The target is the BppU N-terminal domain-containing protein from Nitrosospira, possibly a single domain of it.

Target sequence: MADFVAGDTASVLKVTCVDKSETPIDLTGCTANIRWKDEVGEVQTKAMTVLDAANGECTYQFGEDELFSPGMSFEVEVTDISGKKLSNVDLISVTVREQLG

Starting minibinder: QRRRRSRLGFGMHALIEFFGPEMRATFLFLAALAALAGDDEEDQELARRARRRVESGEASIEEAFAEFTRLWRERRARR

Modelled complex:
């Protein structure tokens, strides 16, 4: 089962930052970015929306032509108020299927 | 919706969820609430209340956003 469909606009990747017990982590004062390599190998960096900082919720809403088959890997980077990077050890891998119509 | 877990570093993990275009209005609403609430704790509580009203079915997105913006404007006028 694919995670996304190529060509969709408004598909959303939601990331909730938590500790190992799944307790939300407070992101007040933090920013979040998402990065990926596009189809031509260029790195794209986009700001994520922090929906609820106190509860660790960030989202990215994909635009036209940002999702492509057969899969993509995303880098999520959280930066605190002092500029210290807090995350991004593992890539987030997703599957993307072609739109059939 | 689907959930995955990924390690982010510093003992931090991520719960990862995927949503399709049918959720566009919902995420636009949530993003607008976050933008207007900013860093103000009381505005953030108003935003969480508006979100809960939509999630429970008590209000439509339109109704919840209208009430939120009215209360948000009233708070700004009192400052």
């Amino acid at each position: 089962m694919a995670d996304f469909v190529a060509g969709d606009t408004a598909s959303v990747l939601k990331v909730t930052c938590v500790d190992k017990s799944e307790t939300p982590i407070d992101l007040t004062g933090c920013t979040a970015n998402i990065r990926w390599k596009d189809e031509v190998g260029e790195v794209q960096t986009k700001a994520m929306t922090v929906l609820d900082a106190a509860n660790g919720e960030c989202t990215y809403q994909f635009g036209e032509d940002e999702l492509f088959s057969p899969g993509m890997s995303f880098e999520v980077e959280v930066t605190d108020i002092s500029g210290k990077k807090l995350s991004n050890v593992d890539l987030i891998s997703v599957t993307v299927r072609e739109q059939l119509g | 919706q689907r959930r995955r877990r990924s390690r982010l570093g510093f003992g931090m993990h991520a719960l990862i969820e995927f949503f399709g275009p049918e959720m566009r209005a919902t995420f636009l609403f949530l993003a607008a609430l976050a933008a207007l609430a900013g860093d103000d704790e009381e505005d953030q509580e108003l935003a969480r209340r508006a979100r809960r009203r939509v999630e429970s079915g008590e209000a439509s997105i339109e109704e919840a956003f209208a009430e939120f913006t009215r209360l948000w404007r009233e708070r700004r006028a009192r400052r």

All structures and binding effects here are computed predictions, not measurements.

## L8F/F27L

The starting design is the first template. Its Leu8, in strand 1, touches target Ser87 and forms a backbone hydrogen bond with Asn88. Its Phe27, in helix 1, covers target Val12, Leu51 and Thr59.

Predicted binding under L8F/F27L is severely impaired. The binder cannot be placed reliably, so no contacts explain why.

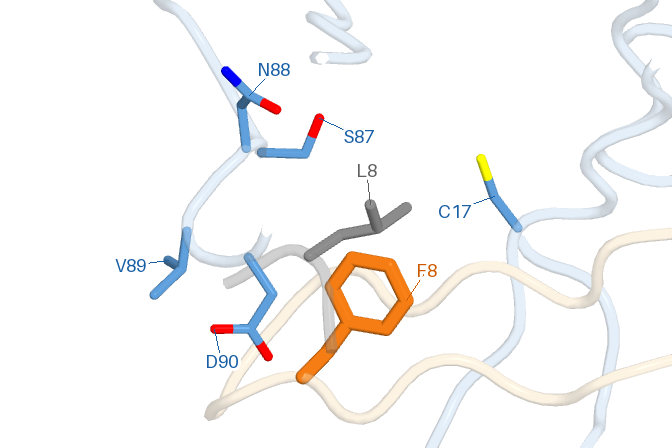
L8F overlaid on the template's complex, with the old side chain gray, the new one orange and target residues, including Ser87 and Asn88, blue. Here and below, any dashes link polar atoms that lie close in one sampled model; the discussion ignores those that don't recur across predictions.

## F18M/L30Q

Binder Phe18, in strand 2, nestles among target Asp3, Phe4, Leu13 and Val94, while Leu30, in helix 1, meets target Leu51.

Against the template, this variant's modelled binding is far worse. No dependable complex emerges. Losing the ring, putting a polar amide beside a leucine, or both could weaken hydrophobic packing.

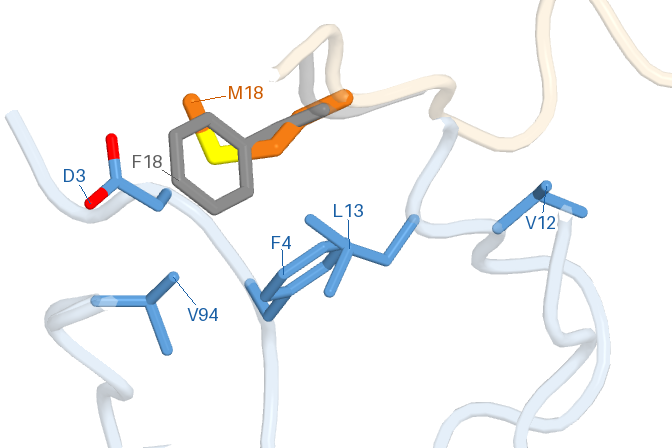
F18M among target Asp3, Phe4, Leu13 and Val94.

## L15F/F18K

In binder strand 2, Leu15 pairs its backbone with target Thr16 and touches Val18. Phe18 covers the target's Phe4, Leu13 and Val94 patch.

These replacements seem to hurt predicted binding badly. The new contacts are uncertain, though a charged lysine probably suits that greasy patch poorly.

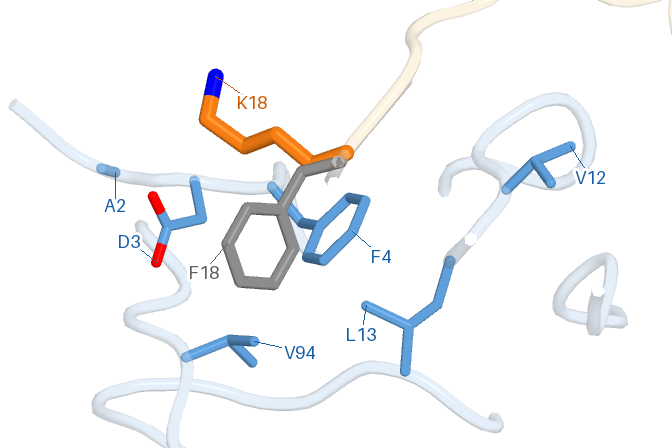
F18K near target Asp3, Phe4, Leu13 and Val94.

## R4K/L30I

Binder Arg4, in strand 1, forms a salt bridge with target Asp3 and a hydrogen bond to the Ser93 backbone. Binder Leu30 rests on target Leu51.

The computed outcome is strongly negative, with no trustworthy placement. Both replacements look conservative, but lysine's fewer hydrogen-bond donors or isoleucine's different branching might matter.

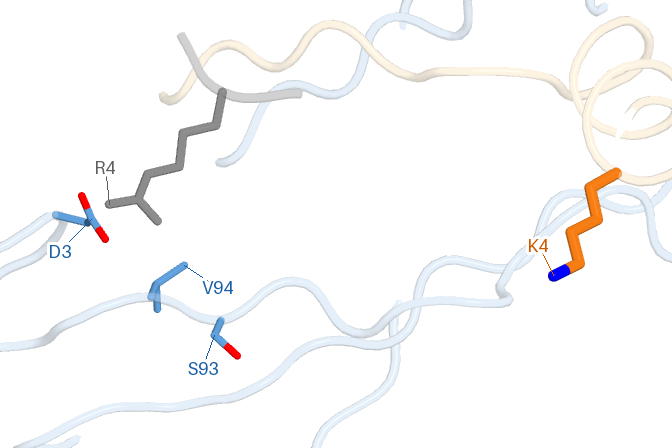
R4K overlaid on the template's complex, near target Asp3 and Ser93.

## P21G/A31S

Pro21, in the loop after binder strand 2, leans on target Asp8. Ala31, in helix 1, only grazes target Thr49 and Leu51.

The variant brings a large predicted affinity loss, and its interface is unresolved. Glycine may loosen the loop, while serine generally favors helices less than alanine does.

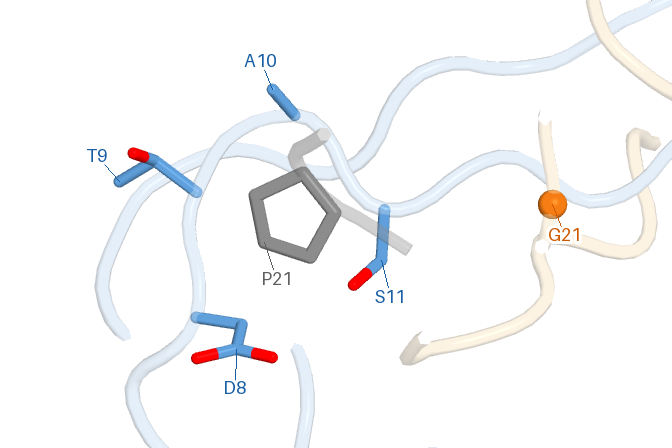
P21G overlaid on the template's complex, near target Asp8 and Ala10.

## F19M/A34M

Binder Phe19, in strand 2, pairs its backbone with target Val12 and lies against Val12 and Lys14. Ala34, in helix 1, touches target Leu51.

Binding is predicted to suffer greatly. With no convincing arrangement to inspect, one guess is that flexible methionine substitutes poorly for the flat ring.

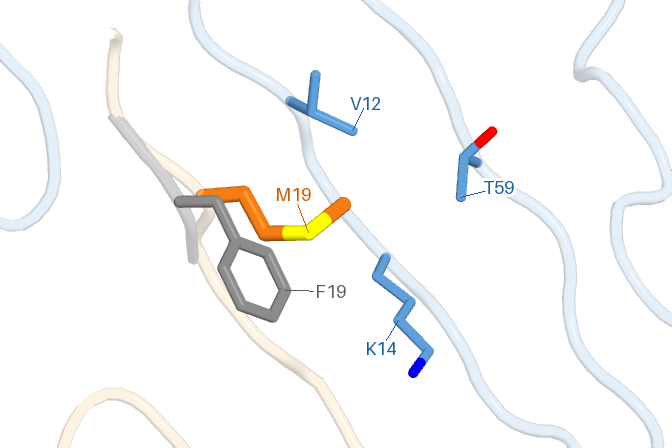
F19M beside target Val12, Lys14 and Thr59.

## S6Y/I16V

Binder Ser6, in strand 1, just brushes target Asp90, and Ile16, in strand 2, contacts target Ile92.

Compared with the template, modelled binding is better. Tyr6 now reaches target Ile92, and Val16 touches both Leu13 and Ile92. Binder Phe18 also picks up Ile92, although Glu17 loses its salt bridge to target Lys14. Fuller hydrophobic coverage probably explains the gain, which belongs to the replacements as a pair. This variant becomes the template.

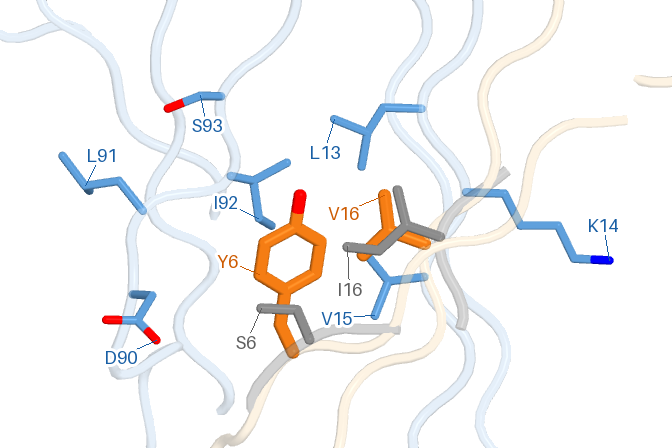
S6Y and I16V around target Leu13, Asp90 and Ile92.

## L8R/R51G

Binder Leu8 now sits against target Ser87 and Asn88. Arg51, in helix 2, forms a salt bridge with target Glu57, close to the like charge of Lys14.

The pair appears very harmful to predicted binding. Arg8 contacts and hydrogen-bonds to target Asp90, while Gly51 makes no lasting contact. Binder Arg7 abandons target Val89 for Glu22. The new polar contacts may not repay the disturbed strand pairing and lost Glu57 bridge.

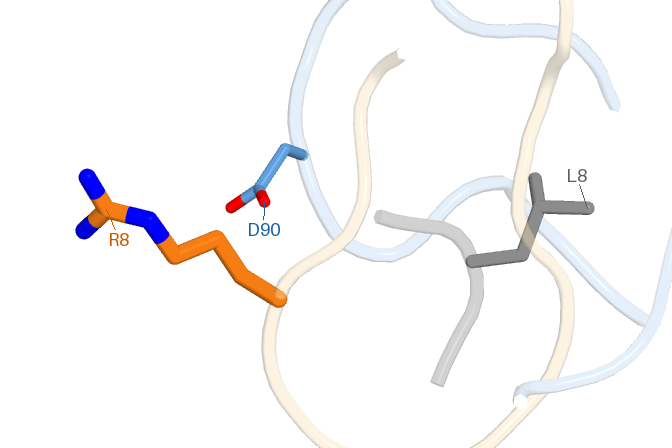
L8R near target Asp90, with the old binder overlaid on the new complex.

## L8F/A34N

This variant replaces binder Leu8, beside target Ser87 and Asn88, and binder Ala34, beside target Leu51.

The computed result is sharply negative. Phe8 adds contacts with target Cys17 and Val76, and Asn34 keeps Leu51. However, binder Phe18 loses target Leu13 and Ile92, and Pro21 loses target Asp8. Local gains may come at the expense of fit elsewhere.

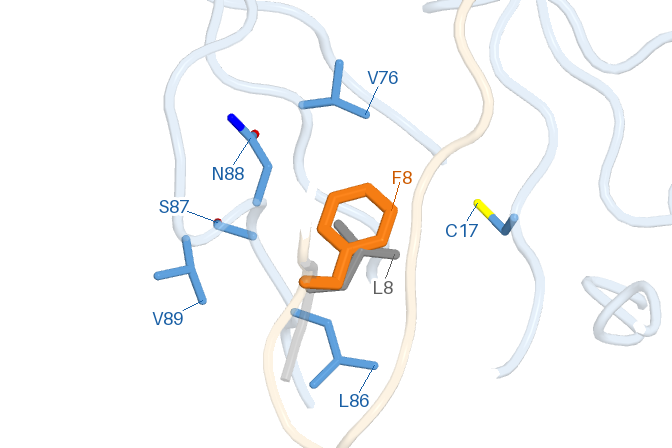
L8F among target Cys17, Val76, Ser87 and Asn88.

## R7E/F27L

Binder Arg7, in strand 1, touches target Val89 and pairs with its backbone. Binder Phe27 spans target Val12, Leu51 and Thr59.

Predicted affinity falls steeply, and the binder's position is uncertain. Glutamate might be repelled by nearby target Asp90, and leucine may cover too little of the ring's patch.

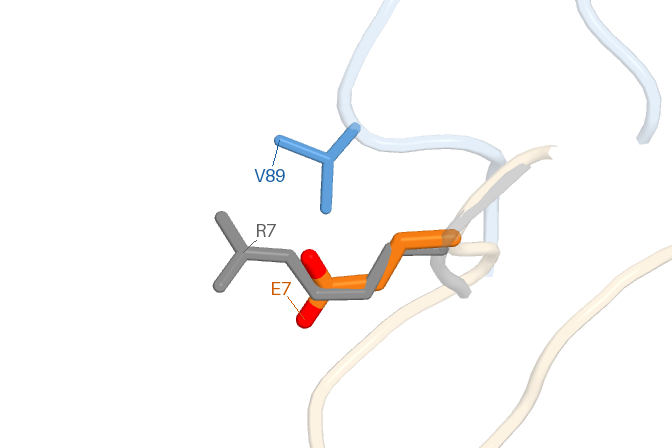
R7E beside target Val89.

## F19T/R48E

Binder Phe19 pairs with the backbone of target Val12 and lies along Lys14. Arg48, in helix 2, forms a salt bridge with target Asp52.

Expected binding is heavily impaired, and no reliable interface appears. Charge reversal opposite Asp52 is a plausible cause, as is losing the ring.

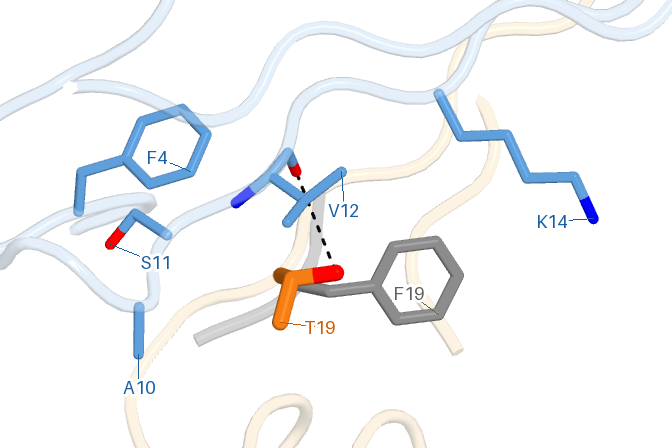
F19T near target Val12 and Lys14.

## R3K/F18Y

Binder Arg3, in strand 1, forms a salt bridge with target Glu22. Binder Phe18 contacts target Phe4, Leu13, Ile92 and Val94.

Set against the template, computed binding is much worse. Lys3 holds no steady contact, and Tyr18 keeps the patch except for Ile92. The lost bridge, a hydroxyl in hydrophobic surroundings, or both may be responsible.

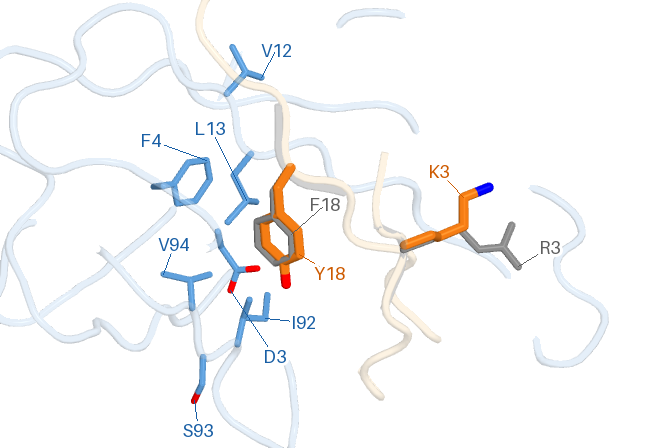
R3K and F18Y, with target Phe4, Leu13, Ile92 and Val94.

## Y6A/P21N

Binder Tyr6 rests on target Ile92, and binder Pro21 on target Asp8.

These replacements seem to damage predicted binding considerably. Ala6 loses touch with the target, and Asn21 meets target Ala10 instead. Binder Met12 gains hydrophobic contacts, but Arg7 no longer pairs with target Val89, suggesting that the tyrosine helps seat strand 1.

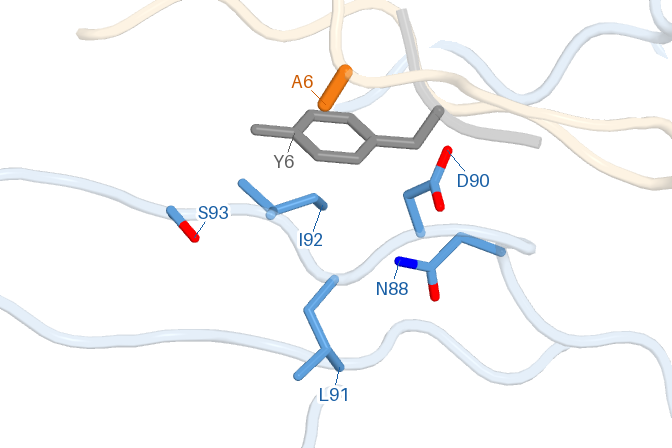
Y6A near target Asp90, Leu91 and Ile92.

## F18L/F19M

Both rings of binder strand 2 are replaced: Phe18 from the patch around target Leu13, and Phe19 from beside target Val12 and Lys14.

The computed effect on binding is strongly negative, leaving no credible complex. Both new residues are hydrophobic, so shape may matter at one or both positions.

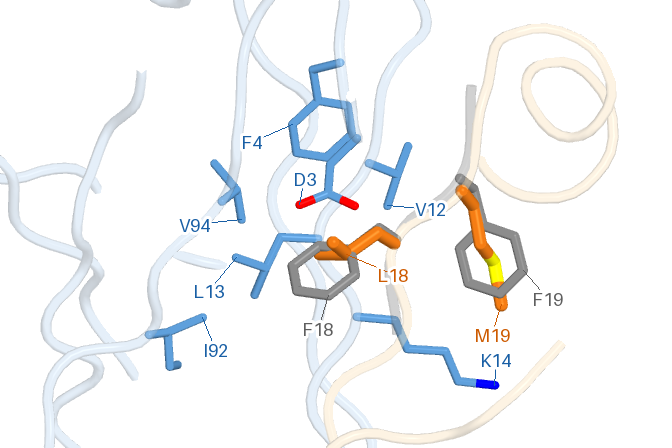
F18L and F19M near target Phe4, Val12, Leu13 and Lys14.

## P21L/R48N

Binder Pro21 touches target Asp8, and binder Arg48 pairs its charge with target Asp52.

The variant shows a large drop in predicted affinity. Its contacts cannot be assigned with confidence, but reduced loop rigidity and the missing positive charge are both candidate causes.

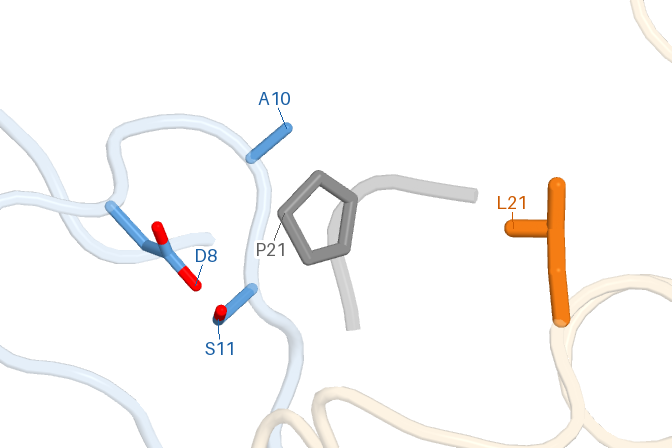
P21L overlaid on the template's complex, near target Asp8 and Ala10.

## L15V/A34F

Binder Leu15 pairs with the backbone of target Thr16 and touches Val18 and Glu22. Binder Ala34 meets target Leu51.

Predicted binding under L15V/A34F is improved. Val15 keeps Thr16 and Val18 but gives up Glu22, while Phe34 spans target Leu51 and Asp52. Binder Glu17 regains its bridge to target Lys14, Leu8 gains target Cys17, and Phe18 loses target Ile92. Valine's preference for strands and the ring's broader surface could each contribute. This variant becomes the template.

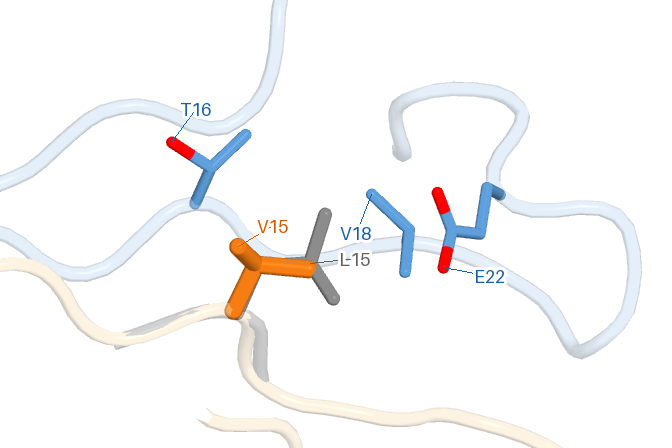
L15V beside target Thr16, Val18 and Glu22.

## R5N/R24N

Binder Arg5, in strand 1, only skims target Lys20 and Glu22. Arg24, in helix 1, lies against target Ala10.

Relative to the template, modelled binding is far worse. Asn5 hydrogen-bonds to target Glu22, and Asn24 keeps Ala10 while bonding to target Gln61. Binder Gly11 loses its backbone bond to target Lys20, but the contacts do not clearly explain so large a drop.

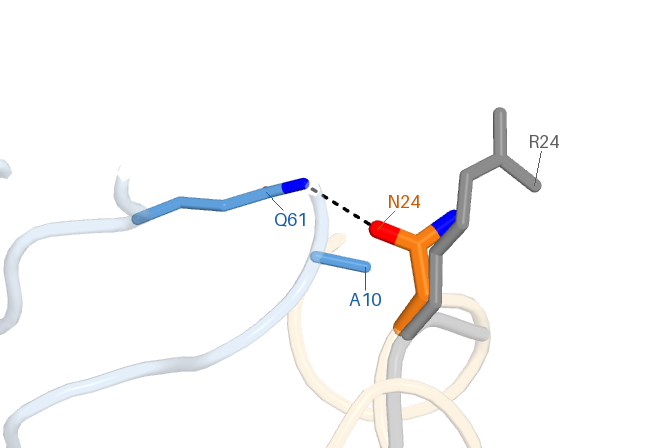
R24N near target Ala10 and Gln61.

## Y6S/F27Y

Binder Tyr6 now covers target Leu91 and Ile92, while Phe27 spans target Val12, Leu51 and Thr59.

The pair seems to hurt predicted binding greatly. Ser6 makes no stable contact, and Tyr27 hydrogen-bonds to Thr59 but leaves Leu51. As with Y6A/P21N, binder Arg7 separates from target Val89, again suggesting that Tyr6 steadies strand 1.

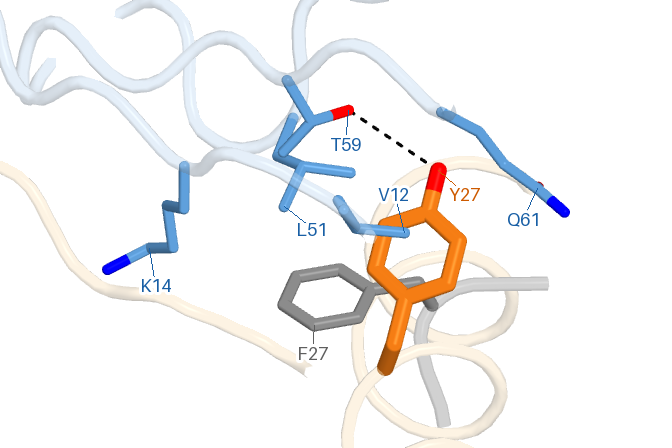
F27Y among target Val12, Leu51 and Thr59.

## What the predictions favor

The best design carries S6Y/L15V/I16V/A34F and is predicted to bind far better than the start, with a confidently modelled interface.

Final sequence: QRRRRYRLGFGMHAVVEFFGPEMRATFLFLAALFALAGDDEEDQELARRARRRVESGEASIEEAFAEFTRLWRERRARR

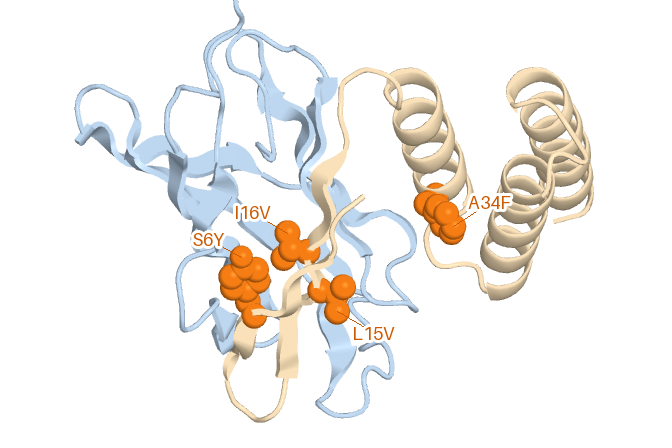
The final complex, with the target pale blue, the binder pale orange and side chains changed from the start as orange spheres.

The predictions favor a binder built on backbone pairing. Its positions 13, 15, 17 and 19 run along target Val18, Thr16, Lys14 and Val12, while position 7 pairs with target Val89.

Around that framework, they favor rings on hydrophobic patches: binder Tyr6 on target Leu91 and Ile92, Phe18 on Phe4, Leu13 and Val94, Phe19 on Val12 and Lys14, and Phe27 and Phe34 around Leu51. Valine suits binder positions 15 and 16, with leucine retained at 8 and 30 and proline at 21. Complementary charges complete the interface: binder Arg2 and Arg4 with target Asp3, Glu17 with Lys14, Arg48 with Asp52, and Arg51 with Glu57.

The predictions disfavor variants that remove those rings, add polarity to the hydrophobic patches, or trade backbone pairing and salt bridges for scattered new contacts. Because every replacement comes with a partner, preferences at individual positions remain inferences.